# Side-chain swaps in a nanobody against Meloidogyne major sperm protein

The surface this nanobody covers on major sperm protein, from the root-knot nematode Meloidogyne, is built mostly of beta strands. It offers an acidic edge, a histidine, and a stretch of tyrosine, isoleucine and leucine side chains, with a helical segment to one side. All complexes described here are computer models, and all binding outcomes are predicted from them, not measured.

Target sequence: MESLSISPTIARCLSEGDHFYISIRNEGETRFAFKIKISNTAYYKVSENYGFVNPTSTKIIGILRLNGRPGNTKLCVCFATTQPNETQTPNSIIPQGSDGEFYKLIILKAVPHFEQNNALSNSVSDD

Starting nanobody: QVQLQESGGGLVQPGGSLRLSCAASGTGSNLNNVGWYRQAPGKERELVASIILGSWLYYAESVEGRFTISRDNVKNTLYLQMNSLKPEDTAMYYCRDVEANSWGQGTQVTVSS

The predicted pose of the binder on its target:
Amino acid sequence: MESLSISPTIARCLSEGDHFYISIRNEGETRFAFKIKISNTAYYKVSENYGFVNPTSTKIIGILRLNGRPGNTKLCVCFATTQPNETQTPNSIIPQGSDGEFYKLIILKAVPHFEQNNALSNSVSDD
Amino acid sequence: QVQLQESGGGLVQPGGSLRLSCAASGTGSNLNNVGWYRQAPGKERELVASIILGSWLYYAESVEGRFTISRDNVKNTLYLQMNSLKPEDTAMYYCRDVEANSWGQGTQVTVSS
């Protein structure tokens, strides 16, 4: 597990609409199947719901935030070990309702644009 | 740092067309995770169109079929082709580079007879 990581663990986005990405980094020798679970699918779409991450590889997942209510949403990346020549699909390996062998959590924080514009890290002078 | 500069806005009649441009410059600009937003007076800024991971295209329902997002990686420029423009498309249009968390300063589009 030390060799498998996701980033970021907290992702901020605009509640009025946004997009970003997360990374699944596999620095080890084990191939993993993954599945993405989101606690509120009304506001989020992902570029790949299921897949594999090969040894010594990084998988990039695009995330689209649709216009909706501000707030926090949990995104879980569920994992299961696989053989290098696995022929089953990822959703067969991690069936519906399963969290796989383990999971990693990302918090998606959707904030209104006016809060992001007023944040110190994103301040722009009007003077 | 990535700097973004929009152009191509203006006054146009309903049913007309405009093409917005967003020139990107600076270290690391690659236009793989970019989008167009708009904000009308008194309204929230909204996402209009995106390129995600260089290939996944998104359009807001209000512009689907009328607007086209595209890019030219040689010129490092993002485009928004806006056809069949309506008065409700009147807004300040902004481009954004998500990786850099950079915004342009905006270009005004006004659709009026």

Residues are numbered sequentially along each chain, not by an antibody scheme. At the start, all three of the binder's CDR loops meet target H19. CDR2 also covers target I60, G62 and L64, while the framework lies against target L14, E16, G17, D18 and H113. Each variant is made from the best design so far, called the parent, and compared with it.

## I51N and L53V

Swapping I51N and L53V together in CDR2 sharply reduces predicted binding. In the parent, binder I51 only grazes target H19, whereas L53 rests on target Y21, I60, I61 and G62. The variant has no reliable modeled placement. Valine may fall short of that patch, or a polar asparagine may unsettle the loop, but the two effects cannot be separated.

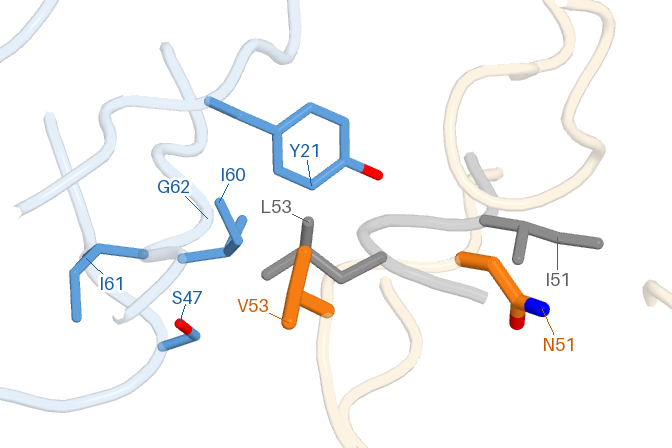
Binder swaps I51N and L53V appear with old side chains in gray, new ones in orange, and target Y21, S47, I60, I61 and G62 in blue. In every panel, a dashed line is a polar contact in that particular model; the text follows the consensus of the predictions, so the two can differ.

## E99V

The CDR3 swap E99V is computed to be highly favorable. Both glutamate and valine lie against target Y21, so the gain plausibly comes from presenting a nonpolar group to the aromatic ring in place of a charge that prefers water. Elsewhere, the framework adds contacts with target E16, D18 and P112, while binder L53 leaves target Y21 and I61. This variant becomes the parent.

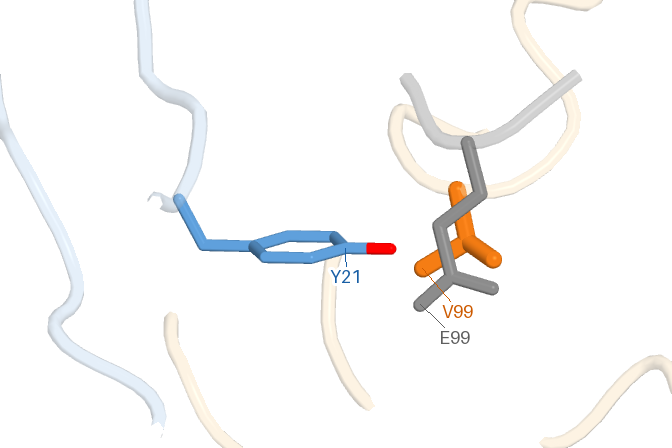
Binder swap E99V is shown beside target Y21.

## S50Q and R96H

With S50Q in CDR2 and R96H in CDR3, computed binding goes down steeply. The parent's S50 sits against target H19, and its R96 forms a salt bridge with target D18. The new contacts are uncertain, but glutamine may crowd the target histidine, and a shorter, mostly neutral residue at 96 is unlikely to keep the ion pair.

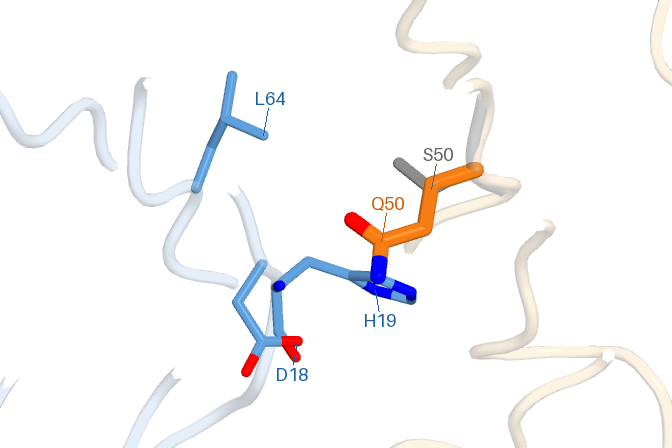
Binder swap S50Q is overlaid on the parent's pose, with target D18, H19 and L64.

## Y58F and R96E

The variant carrying Y58F and R96E is expected to be a much weaker binder. In the parent, Y58 of CDR2 covers target L64 and L66, and phenylalanine keeps that ring, removing only the hydroxyl. Charge reversal at 96 seems the likelier problem, since it could bring an acid up to target D18. With both swaps present and no trustworthy complex, this remains an inference.

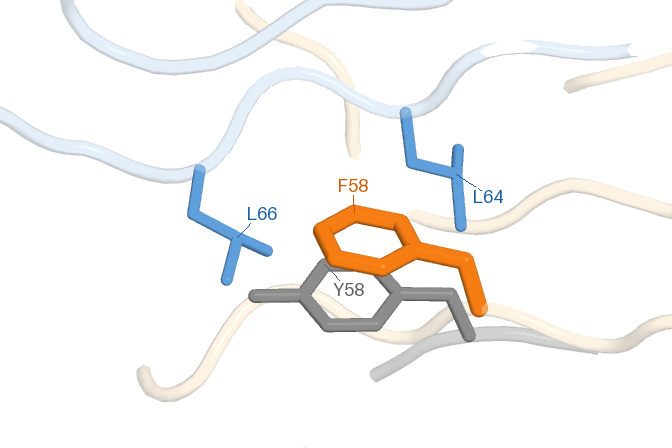
Binder swap Y58F is shown with target L64 and L66.

## N30G and N101S

Predicted binding is reduced by N30G in CDR1 combined with N101S in CDR3. Neither position touches the target consistently, before or after, so direct contacts do not explain the result. Binder V34 loses its backbone hydrogen bond to target H19, which may reflect a change in loop shape or flexibility.

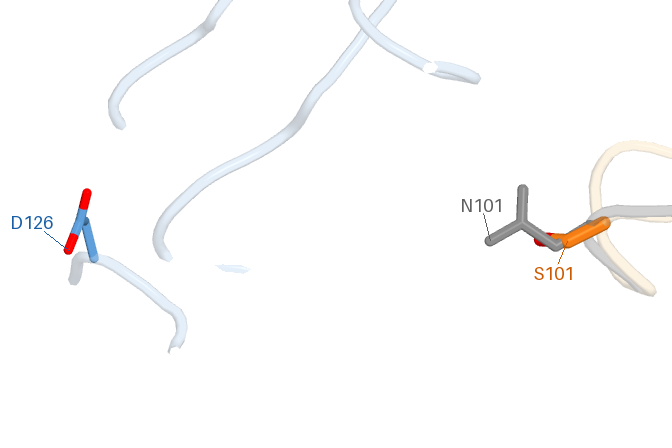
Binder swap N101S is shown with target D126.

## V34H

The CDR1 swap V34H is computed to be unfavorable. The parent's backbone hydrogen bond from this position to target H19 gives way to a glancing contact, and binder R45 loses a hydrogen bond to target H113. Although the swap replaces no backbone atoms, a larger, polar ring could shift where they sit.

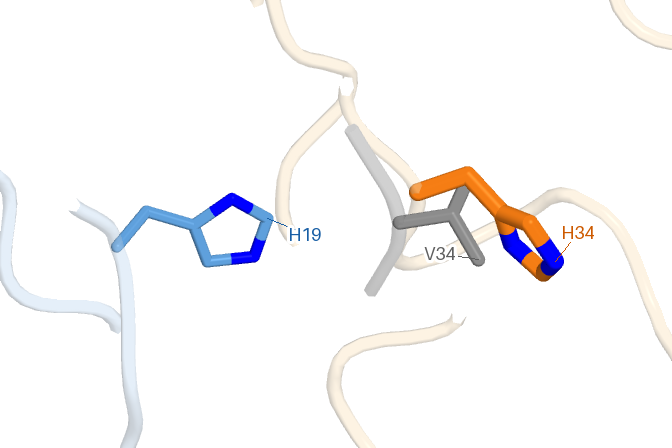
Binder swap V34H is shown near target H19.

## L53A

Predicted binding is weaker with L53A. Leucine covers target I60 and G62, whereas alanine merely brushes target S47. Hydrogen bonds around target H19 and H113 also rearrange, with both gains and losses. The simplest reading is that position 53 needs enough nonpolar bulk to reach the isoleucine and fill the space over the glycine.

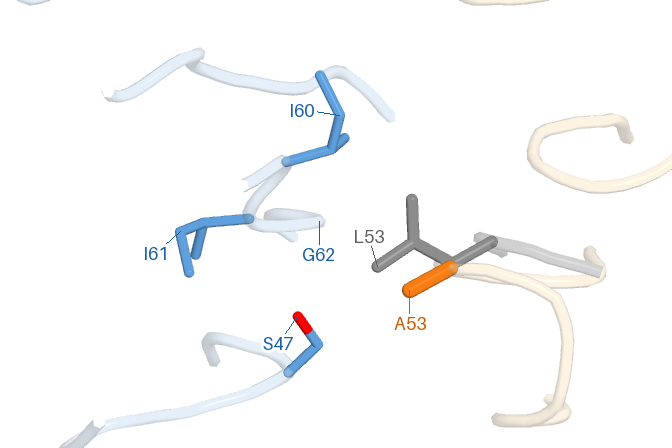
Binder swap L53A is shown with target S47, I60, I61 and G62.

## I52A

The neighboring swap I52A greatly reduces predicted binding. The parent's isoleucine spans target H19 and L64, and with alanine the model finds no convincing way to seat the binder. Because this swap comes alone, it points to I52 as an important support, probably filling space between those two target side chains that a methyl group leaves empty.

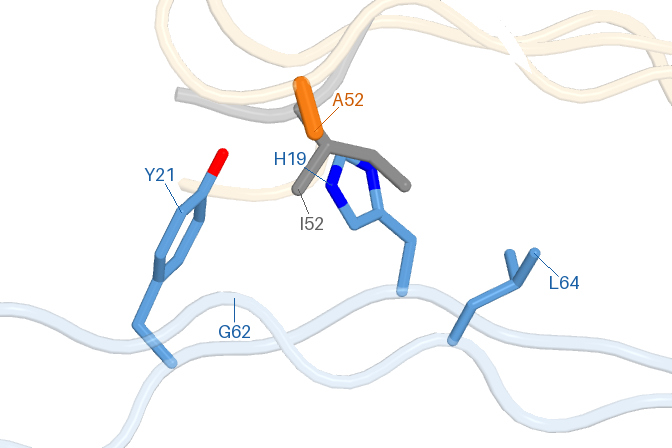
Binder swap I52A is shown among target H19, Y21, G62 and L64.

## L53I and R96K

Computed binding goes up when L53I is paired with R96K. Isoleucine keeps leucine's contacts with target I60 and G62. Lysine retains the positive charge but gives up the salt bridge, only skimming target D18 and H19.

Around them, binder N33 settles against target H19, and binder Y37 and E44 gain hydrogen bonds to the backbones of target H19 and H113, respectively. Losses include the hydrogen bonds from binder V34 and R45. The new arrangement apparently outweighs what is lost, though neither swap can be credited alone. Both join E99V in the new parent.

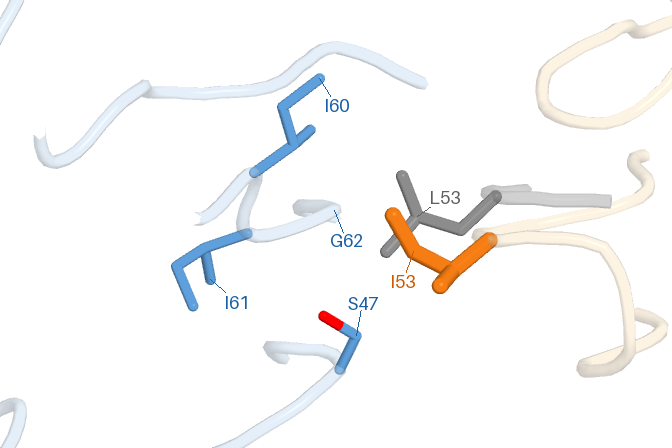
Binder swap L53I is shown with target S47, I60, I61 and G62.

## S50N and K96Q

Together, S50N and K96Q are computed to be strongly unfavorable. The parent's S50 both touches and hydrogen-bonds to target H19, while K96 makes only marginal contact with the target. No dependable complex emerges for the variant. Asparagine may fit poorly where the small hydroxyl sits, or a positive charge near target D18 may matter even without a salt bridge.

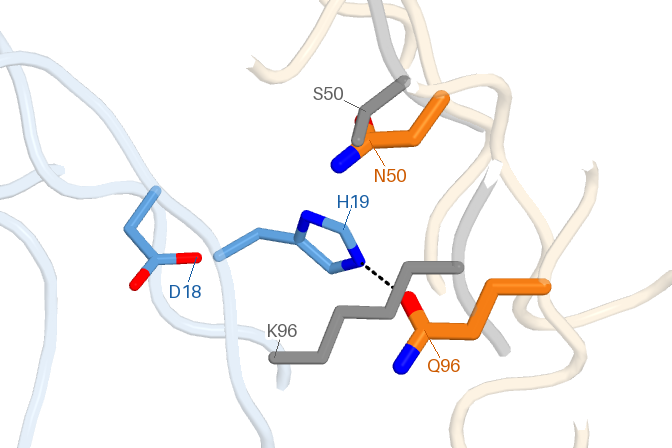
Binder swaps S50N and K96Q are shown with target D18 and H19.

## V34I

Predicted binding is essentially unchanged by V34I. Either residue makes only light contact with target H19. Binder N32 and I53 gain backbone hydrogen bonds to target Y21, while some contacts with target H19 and H113 disappear, suggesting a roughly even trade. The parent keeps its valine.

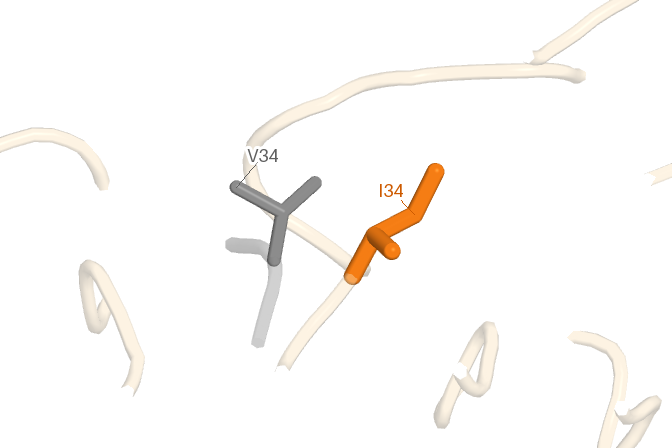
Binder swap V34I is shown with no target residue close enough to draw.

## V34L and Y58L

Combining V34L with Y58L makes predicted binding much weaker. In the parent, V34 hardly meets the target, but Y58 lies across target L64 and L66. Leucine may be a poor substitute for that broad ring, or it may disturb CDR1 at position 34. The variant's placement is too uncertain to tell.

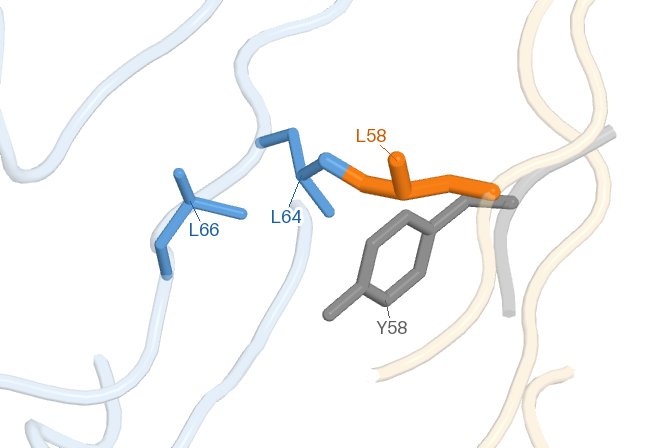
Binder swap Y58L is shown with target L64 and L66.

## S50R

With S50R alone, computed binding falls sharply. Serine fits closely against target H19 and hydrogen-bonds to it, whereas the arginine variant has no well-defined binding mode. Limited room is a reasonable explanation, and it also fits the paired variants that put glutamine or asparagine here.

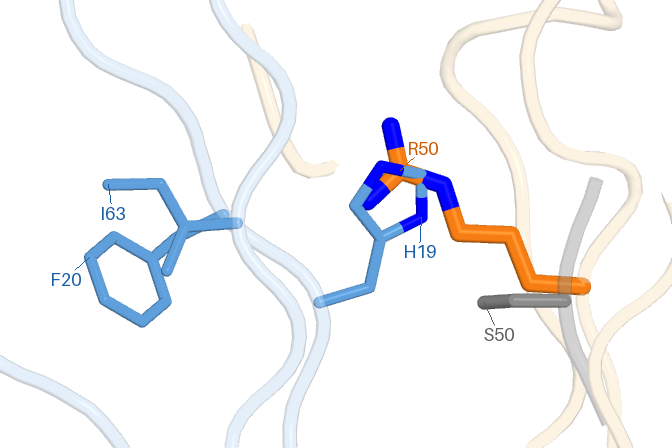
Binder swap S50R is overlaid on the parent's pose, with target H19, F20 and I63.

## N33V and V99Q

A nanobody with N33V and V99Q is expected to be a far weaker binder. In the parent, N33 of CDR1 hydrogen-bonds to target H19, and V99 rests on target Y21. The new contacts cannot be assigned reliably, but valine at 33 has no side-chain group for that bond, and glutamine at 99 restores polarity beside the ring. Either could contribute.

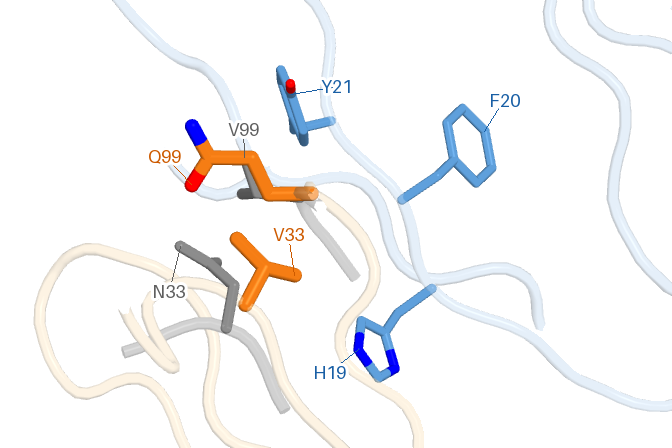
Binder swaps N33V and V99Q are shown with target H19, F20 and Y21.

## N33Y

The single swap N33Y is computed to be very unfavorable. It replaces the compact amide that touches and hydrogen-bonds to target H19, and the model no longer settles on a complex. Tyrosine can also form hydrogen bonds, but its hydroxyl sits at the far end of a bulky ring, probably out of position for this one.

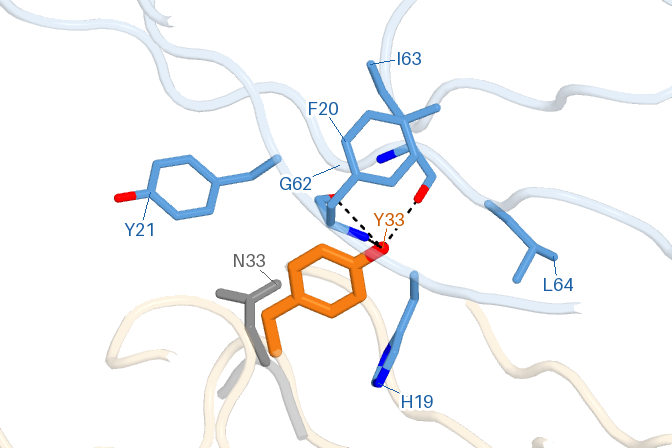
Binder swap N33Y is shown with target H19, F20, Y21, G62, I63 and L64.

## V99M

Predicted binding is improved by V99M. Methionine keeps valine's contact with target Y21 and also reaches target I60. Its longer, flexible, nonpolar side chain appears well suited to covering both residues, and the swap is carried forward.

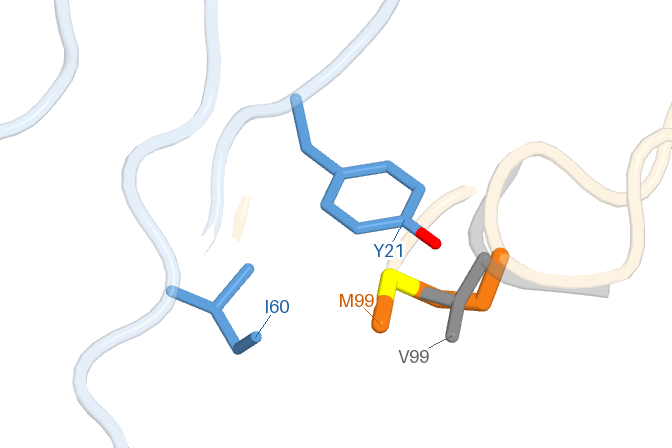
Binder swap V99M is shown with target Y21 and I60.

## The design with L53I, R96K and E99M

The best design overall carries L53I, R96K and E99M, the last reached by way of valine. Its predicted binding is far stronger than that of the starting nanobody, and its interface is modeled with confidence.

Final sequence: QVQLQESGGGLVQPGGSLRLSCAASGTGSNLNNVGWYRQAPGKERELVASIIIGSWLYYAESVEGRFTISRDNVKNTLYLQMNSLKPEDTAMYYCKDVMANSWGQGTQVTVSS

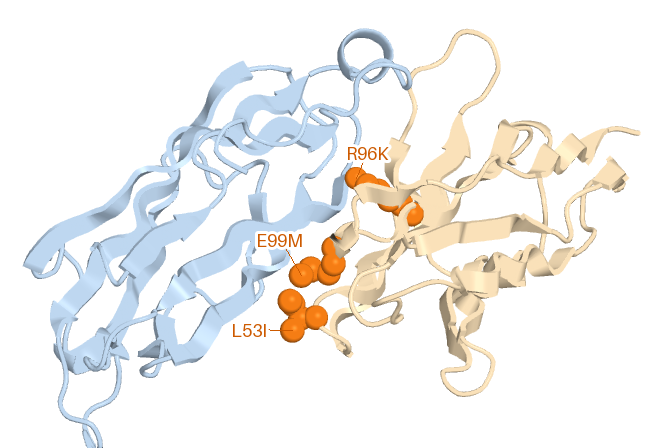
The whole final complex shows the target in pale blue, the binder in pale orange, and the side chains from L53I, R96K and E99M as orange spheres.

## What this target wants from a binder

The predictions favor nonpolar coverage of target Y21, I60, G62 and L64. On the binder, this means isoleucine at 52, leucine or isoleucine at 53, and a hydrophobic residue at 99, where methionine does best among those tried. Aromatic binder residues W56 and Y58 extend that coverage, although neither is tested alone.

Around target H19, the models prefer the binder's small hydrogen-bonding N33 and S50, with valine or isoleucine at 34. Near target D18, they are consistent with a preference for positive charge at binder position 96, but every swap there has a partner, and the salt bridge itself is dispensable. Framework residues, including Y37, E44, R45 and L47, complete the modeled interface and remain untested.

The changes predicted to weaken binding, and so best avoided, are bulky side chains at binder positions 33 and 50, histidine at 34, alanine at 52 or 53, and a return to glutamate at 99.